The starting design was a 124-residue nanobody (VHH) modelled against an SDR family oxidoreductase from Streptomyces, of which the sequence here may be one domain.

Target sequence: MSEQRVVLVTGGGTGIGAATARVLRTAGHQVVISGRRPEPLRRVAEETGALAHPSDVADPEAVRELVEATATAYGRLDGVVLNAGIGRGGAVGDTTAEDWEELIRTNLTGPFLLLRAAGGQQMRQR

Starting nanobody sequence: QVQLQQSGGGLVQAGGSLRLSCAASGRTFSNRTYGWFRQAPGKEREFVGGINLVWRDITYADSVRGRFTISRDDAKATVYLQMNSLKPEDTAVYYCATTALNPVLYKPSLFNIWGQGTQVTVSS

This is the structural model for those sequences.
């Protein structure tokens, strides 16, 4: 019987992600935060004791590494908070194909890779 | 994946120096934390020092502070442990290890990739 959970929070260095990490840590859960920029992650990790993995959520190798390291350290992964994302404003005609591809990579591909990797770890936990 | 190849070590008289190397192979050297740990016969593995390549922090155990220095060579994907003013109490098998979780505290359980170990023997 344990109410402690192991939770990965993407985009955990700023904003809602950082606040989520703080709440989960205050509740006694283990938290791994990820994000592209290392300095915001450092501040949250030092403040809360969360572990930090600076990574691009759309990089399959980085995602695999993050999930495997988390499973090794704690033996479980109970949840993923999919908070990382980007937005681009402006007229549709001003959005380049490269801009669109980056939006898709960060907002859809990354979350899929994390869910795939986390689902695999949860099956191994059973 | 990342593999760690250790080198260095050996027998040295008290007061002497040795340099240990930990070469990382595979996809990434950076965005990780590397730790040096040691284990003397009949004792538990203990932290010696570590380097976080994300934030560029270096941490030492109190027992080695001022005598051991950790450095890196990015071109060779290698982390070094320079051990000076060696004492018989430093005799142990030394391990390098790495983790992508970048912990503030260097608990061995947080490290999922370990080098093979290198014997260091300091005679009086």
């Amino acid at each position: 019987m344990s109410e402690q959970r192991v939770v990965l929070v993407t985009g955990g260095g700023t904003g809602i992600g950082a606040a989520t990490a703080r709440v989960l840590r205050t509740a006694g859960h283990q938290v791994v935060i990820s994000g592209r920029r290392p300095e915001p992650l450092r501040r949250v990790a030092e403040e809360t004791g969360a572990l930090a993995h600076p990574s691009d959520v759309a990089d399959p190798e980085a995602v695999r590494e993050l999930v495997e390291a988390t499973a090794t350290a704690y033996g479980r992964l109970d949840g993923v908070v999919l908070n990382a994302g980007i937005g681009r404003g402006g007229a549709v005609g001003d959005t380049t194909a490269e801009d669109w591809e980056e939006l898709i990579r960060t907002n859809l591909t990354g979350p899929f890779l994390l869910l795939r990797a986390a689902g695999g770890q949860q099956m191994r936990q059973r | 994946q990342v593999q760690l190849q250790q080198s260095g070590g050996g027998l040295v008289q008290a007061g002497g120096s040795l340099r240990l190397s930990c070469a990382a192979s595979g996809r990434t050297f950076s965005n990780r934390t590397y730790g040096w740990f040691r284990q003397a016969p009949g004792k538990e593995r203990e932290f010696v020092g570590g380097i976080n390549l994300v934030w560029r922090d270096i941490t030492y155990a109190d027992s080695v502070r001022g005598r051991f220095t950790i450095s890196r060579d990015d071109a060779k994907a290698t982390v070094y442990l320079q051990m000076n003013s060696l004492k018989p109490e430093d005799t142990a098998v030394y391990y390098c290890a790495t983790t992508a979780l970048n912990p503030v505290l260097y608990k061995p359980s947080l490290f999922n990739i370990w080098g093979q170990g290198t014997q260091v023997t300091v005679s009086s």

Every structure and outcome below reflects a computed view of the interface, not a laboratory measurement. Numbering is sequential along each chain and follows no antibody scheme.

The nanobody lay across a target strand, L51 to P54, and its flanking helices. In CDR3, L101 rested on target V32, L51, A69 and T70, and both L101 and N102 hydrogen-bonded to the backbone of target A52. Binder L110 met target L51 and Y74, and binder N112 met target T72. In CDR2, V54 and W55 gathered around target P38, while D57 formed a salt bridge with target R42. In CDR1, R27 leaned on target E61 and R32 formed a salt bridge with target E65.

Each mutant was built on, and compared with, the best design up to that point, called the template.

## Mutant 1: A100E/S109V

Introducing A100E/S109V was predicted to weaken binding greatly. Binder A100 had grazed target A52, H53 and E65, and binder S109 had grazed target T72 and A73. The mutant could not be placed reliably. A glutamate beside target E65 might have brought crowding and charge repulsion, but neither edit was tested alone.

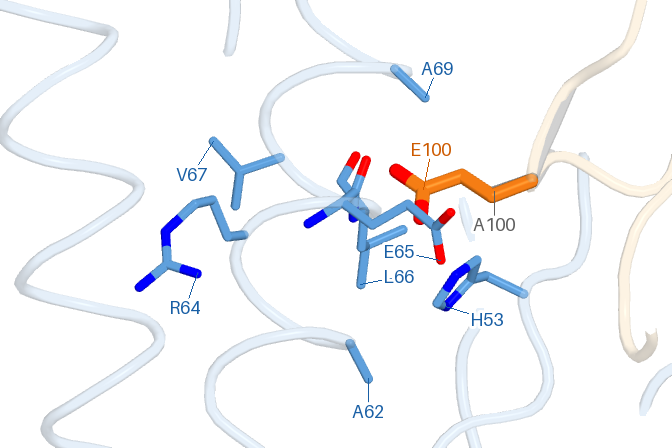
A100E laid onto the earlier pose near target H53, E65 and A69, with the old side chain gray, the new one orange and target residues blue. Here and below, any dashes link polar atoms that lie close in one sampled model; only those that persist from model to model count as bonds in the text.

## Mutant 2: S109N

When S109N was introduced, predicted binding was essentially unchanged. In CDR3, serine had brushed target T72 and A73, and asparagine brushed only A73. Exchanging small polar side chains at this margin apparently mattered little, and the template was retained.

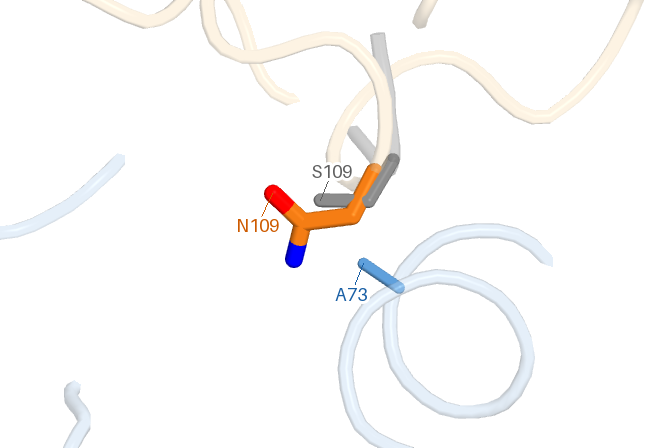
S109N beside target A73.

## Mutant 3: R27H

The R27H mutant had a computed affinity similar to the template's and was not adopted. Arginine had lain against target E61, whereas histidine only skimmed target E65. This suggested that the original CDR1 contact contributed little, despite its acidic surroundings.

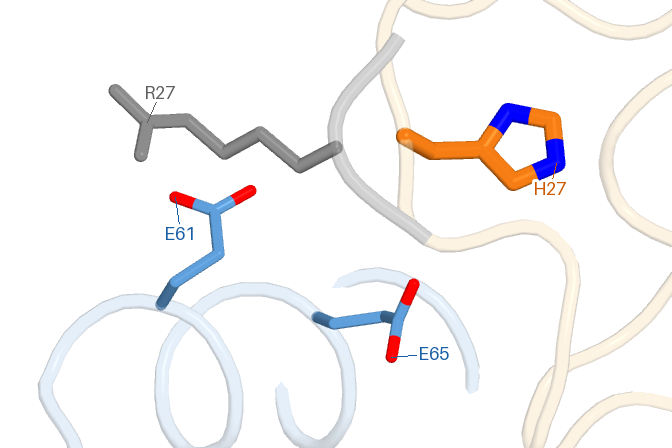
R27H with target E61 and E65.

## Mutant 4: V104L

V104L tightened the binder's modelled hold on the target. This CDR3 valine had made no persistent contact, but leucine settled against target A45 and E46. In this template, the longer side chain probably helped cover the alanine methyl group and the aliphatic part of the glutamate on that helix. The mutant became the template.

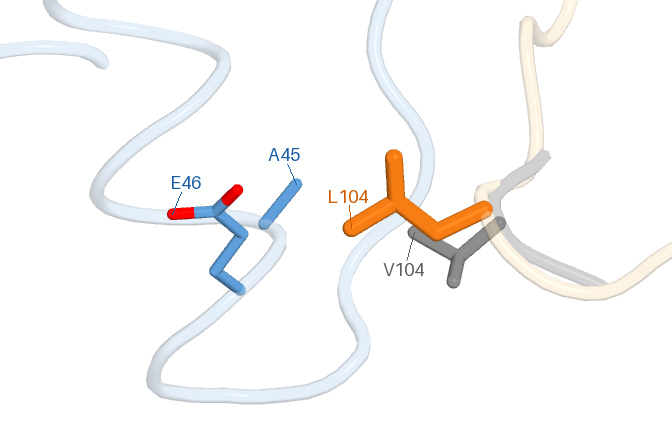
V104L with target A45 and E46.

## Mutant 5: R32Y/K107R

In silico, the affinity of R32Y/K107R declined sharply. Binder R32 had been paired with target E65, while K107 in CDR3 had no lasting target contact. No dependable pose emerged. Removal of the salt bridge was a plausible cause, although this mutant could not separate the edits.

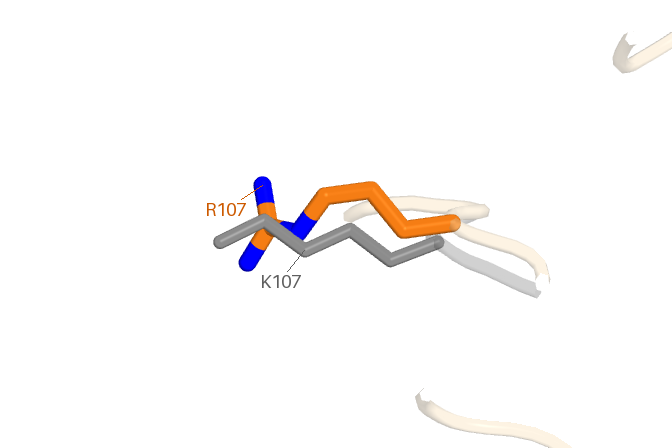
K107R laid onto the earlier pose, with no target residue close enough to draw.

## Mutant 6: L101F/N102P/S109A

L101F/N102P/S109A was predicted to strongly disfavor complex formation. Binder F101 kept the leucine's packing partners and added target H53, binder P102 lay on target A52 and P54, and binder A109 remained peripheral. However, both hydrogen bonds to the target A52 backbone disappeared, as did contacts from binder W55 to target L41 and binder L110 to target Y74. Proline cannot donate a backbone hydrogen bond and phenylalanine needs more room, so either may have unsettled CDR3 along the strand.

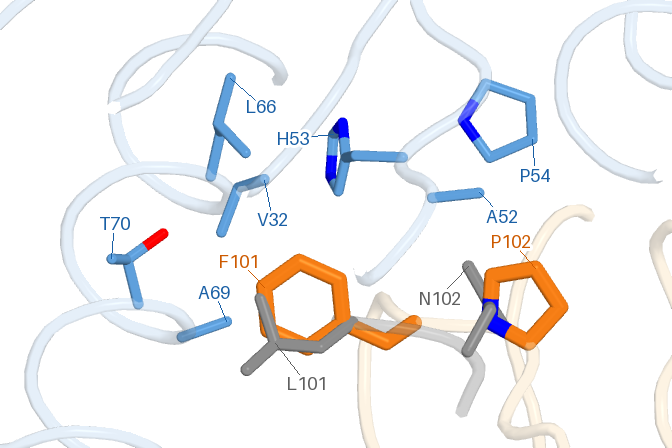
L101F and N102P among target V32, A52, H53, P54, A69 and T70.

## Mutant 7: R32Y

Introducing R32Y alone was predicted to weaken binding greatly. The salt bridge to target E65 vanished, tyrosine found no stable partner, and the nanobody shifted. Binder N31 lost its hydrogen bond to target P54 and binder V54 left target P38 and P54, although binder W55, A100 and L101 gained contacts. In this template, the arginine appeared to hold the pose in place.

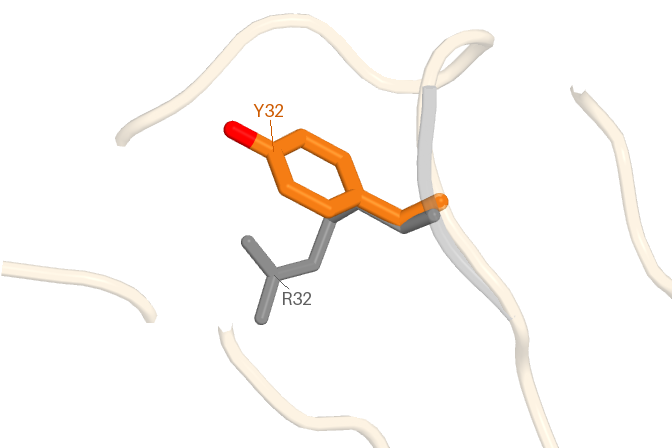
R32Y with the old binder laid onto the new pose and no target residue close enough to draw.

## Mutant 8: N31R/P103R/L104G

When N31R/P103R/L104G was introduced, modelled binding weakened. In CDR1, R31 exchanged a hydrogen bond to the target P54 backbone for scattered glancing contacts. In CDR3, R103 lay on target L51, which proline had only grazed, and bonded to the target G49 backbone, while G104 gave up target A45 and E46. The backbone pairing with target A52 moved from binder L101 to N102. The losses apparently outweighed the gains, but no single edit could be blamed.

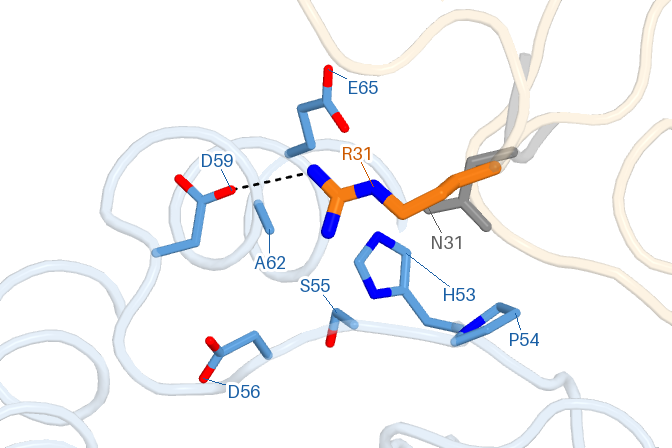
N31R near target P54, S55, D56, D59, A62 and E65.

## Mutant 9: D57I

The D57I mutant had a lower computed affinity than the template. Isoleucine still touched target R42 but could not form the aspartate's salt bridge. Binder N31 also lost its bond to target P54, and binder L101 left target T70. Nonpolar contact seemed a poor substitute for charge pairing at this CDR2 position.

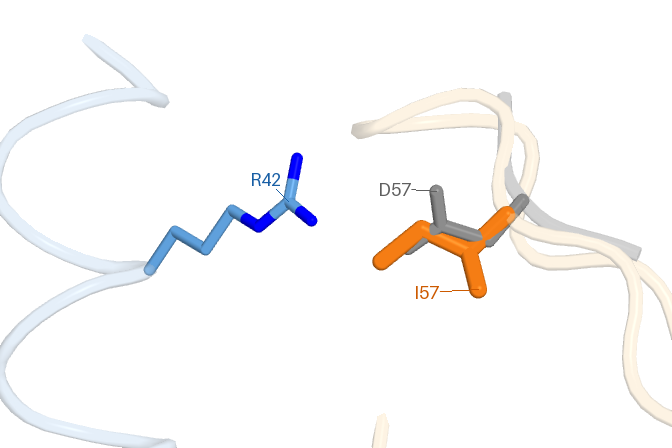
D57I beside target R42.

## Mutant 10: N31R/D57T/N102L

N31R/D57T/N102L left the modelled hold neither tighter nor looser. Binder R31 lost the hydrogen bond to target P54, and binder T57 lost the salt bridge to target R42. Binder L102, however, covered target A52 and P54 and took over the backbone pairing with A52 from binder L101. Better packing on the strand may have offset the polar losses. The template stayed as it was.

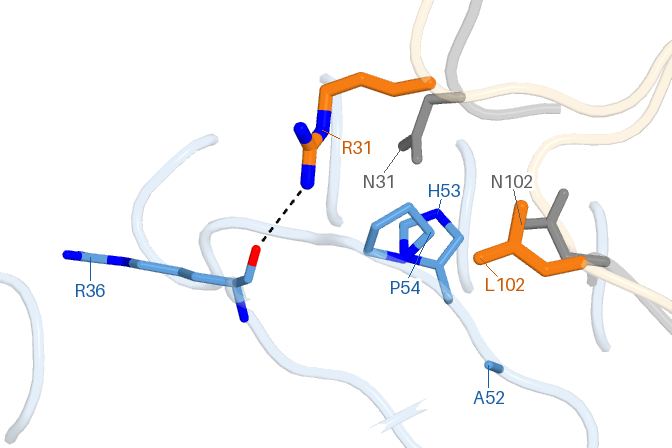
N102L and N31R with target R36, A52, H53 and P54.

## Mutant 11: N31T/N102L

In silico, the affinity of N31T/N102L improved over the template. Binder L102 again paired with the target A52 backbone in place of binder L101 and covered target A52 and P54, while binder T31 merely brushed P54. Elsewhere, binder R27 gained a salt bridge to target D59, and binder T28 reached target E65. Leucine plausibly suited the nonpolar strand surface better than asparagine, this time with binder D57 intact, although N102L was never tested alone. Both edits were carried forward.

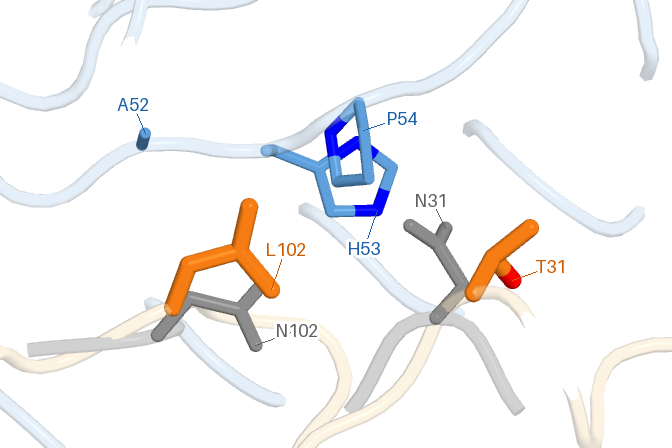
N102L and N31T with target A52, H53 and P54.

## Mutant 12: L101Y/L104M/F111N

L101Y/L104M/F111N was predicted to strongly disfavor complex formation. In the template's CDR3, L101 had rested on target L51, H53 and A69, L104 on target E46, and F111 lightly on target T72. The mutant had no reliable pose, so its contacts offered no explanation. One possibility was that a large, polar-tipped tyrosine fitted poorly between strand and helix.

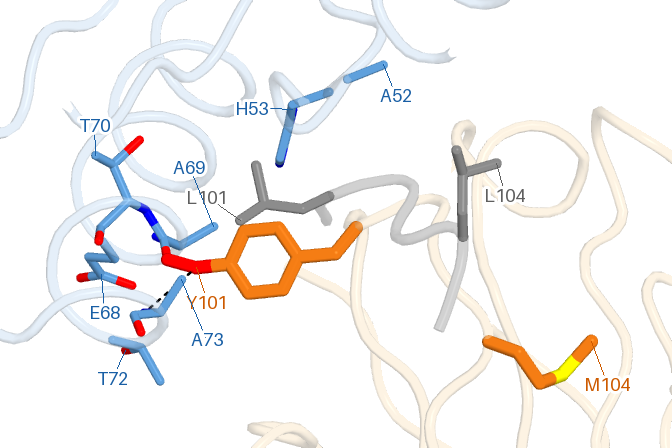
L101Y and L104M with target A52, H53, A69, T70 and A73.

## Mutant 13: R32Y/L104V/L110Y

Introducing R32Y/L104V/L110Y was predicted to improve binding. Binder Y110 lay against target L51 and Y74, where leucine had reached only target A73, and the restored binder V104 touched both target A45 and E46. Binder Y32 abandoned the salt bridge and rested on target P54, while binder S30 engaged target E65 through backbone and side-chain hydrogen bonds. Binder R27 lost its salt bridges. The new partner for E65 may explain why R32Y, damaging earlier, was accommodated here. This mutant became the template.

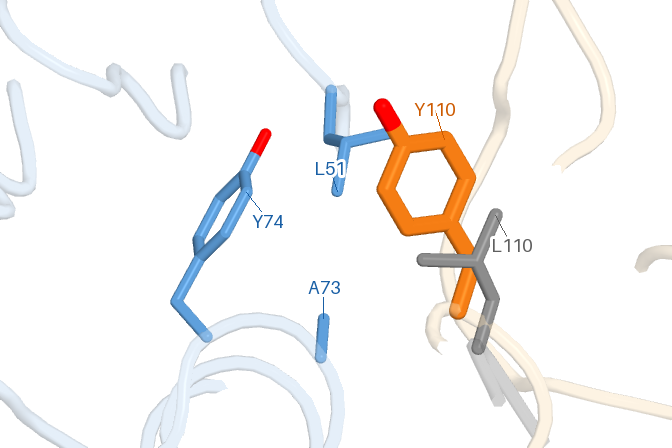
L110Y with target L51, A73 and Y74.

## Mutant 14: S109F

When S109F was introduced, predicted binding weakened. Serine had only skimmed target T72 and A73, whereas phenylalanine pressed on target Y74. The added contact did not explain the decline, though a bulky ring might have crowded binder Y110, which used the same target residue.

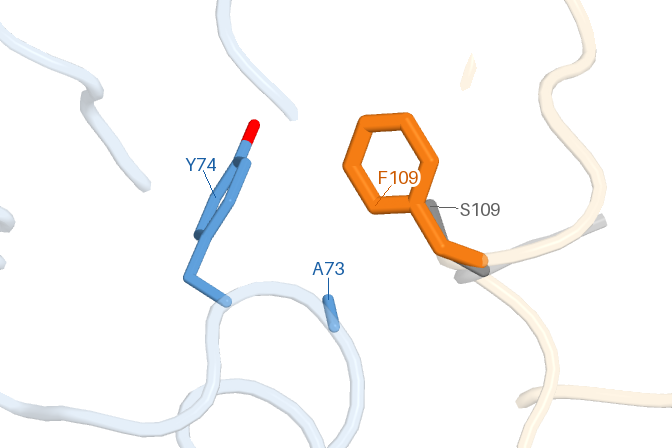
S109F with target A73 and Y74.

## Mutant 15: S109P

The computed affinity of S109P was similar to the template's, and the edit was not kept. Proline made the same light contacts as serine with target T72 and A73, suggesting that this CDR3 position tolerated a compact residue without a hydroxyl group.

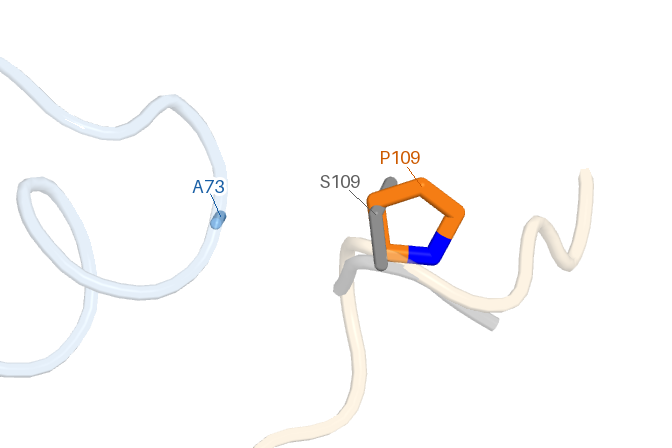
S109P beside target A73.

## Mutant 16: Y32R/S109A

Y32R/S109A loosened the modelled hold. Binder R32 left target P54 and recovered its salt bridge to target E65, but binder S30 lost its hydrogen bonds to that glutamate, and binder Y110 slipped from target Y74 to A73. Binder A109 kept the serine's light contacts. Arginine may have competed with S30 for E65, although a contribution from S109A could not be excluded.

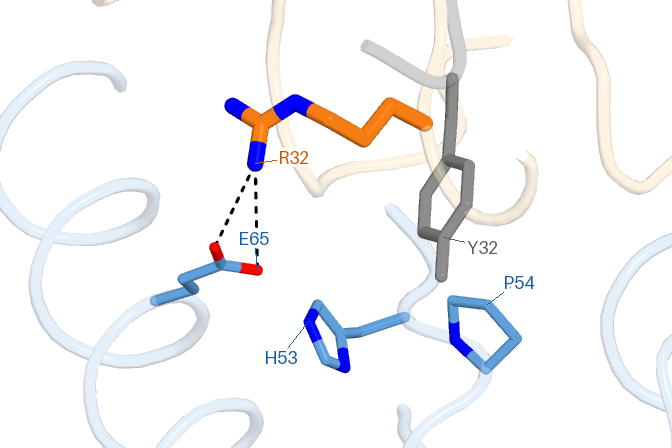
Y32R with target H53, P54 and E65.

## Mutant 17: Y110L

In silico, the affinity of Y110L fell far below the template's. Leucine kept the contact with target L51 but touched target A73 instead of Y74. This single edit showed the importance of binder Y110 in this template, probably because its broad aromatic ring spanned the strand leucine and the helix tyrosine more effectively.

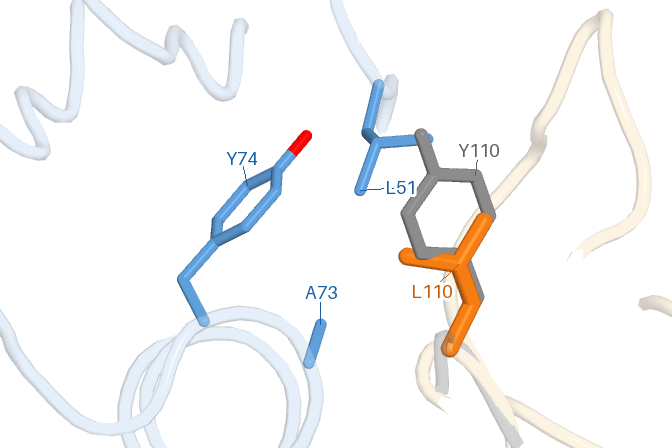
Y110L with target L51, A73 and Y74.

## Mutant 18: S30L

S30L was predicted to disfavor complex formation. In CDR1, leucine replaced the serine's hydrogen bonds to target E65 with simple packing, and a new salt bridge from binder R27 to target E61 did not make up the difference. The carboxylate appeared better served by a small hydrogen-bond donor.

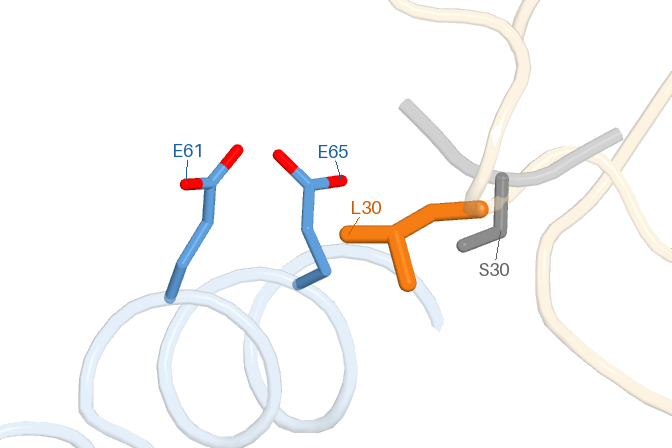
S30L with target E61 and E65.

## The final design and what the predictions favored

Mutant 13 was the best design overall, differing from the start by N31T/R32Y/N102L/L110Y. It had a confidently modelled interface and far better predicted binding than the starting design.

Final nanobody sequence: QVQLQQSGGGLVQAGGSLRLSCAASGRTFSTYTYGWFRQAPGKEREFVGGINLVWRDITYADSVRGRFTISRDDAKATVYLQMNSLKPEDTAVYYCATTALLPVLYKPSYFNIWGQGTQVTVSS

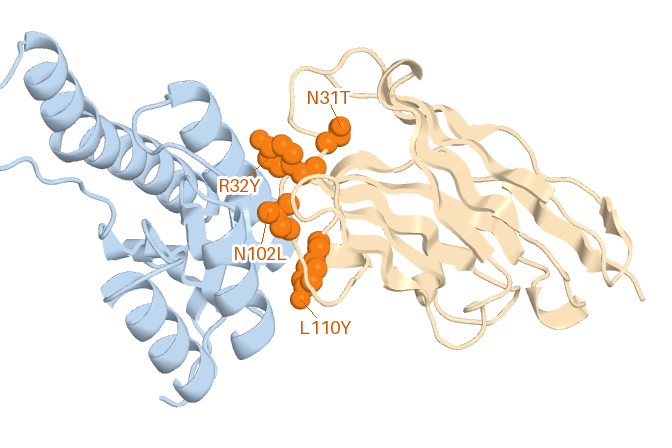
The whole final complex, with the target pale blue, the binder pale orange and side chains that differ from the start as orange spheres.

The predictions favored nonpolar cover of the target strand, together with backbone pairing to target A52. Binder L101 sat among target L51, H53 and A69, binder L102 covered target A52 and P54, and tyrosine at binder position 110 bridged target L51 and Y74. Valine or leucine at binder position 104 could reach target A45 and E46. Binder V54 and W55 lay against the helix bearing target P38, but were never varied.

Around this core, the predictions favored matched polar partners: aspartate at binder position 57 for target R42, and serine at binder position 30 for target E65. Binder position 32 depended on context, with arginine preferred early and tyrosine in the final setting. The predictions argued against hydrophobic replacements for binder S30 or D57, a bulky ring at 109, and leucine in place of Y110. Glutamate at binder position 100, aromatics at 101 and proline at 102 also warranted caution, although each was seen only alongside other edits.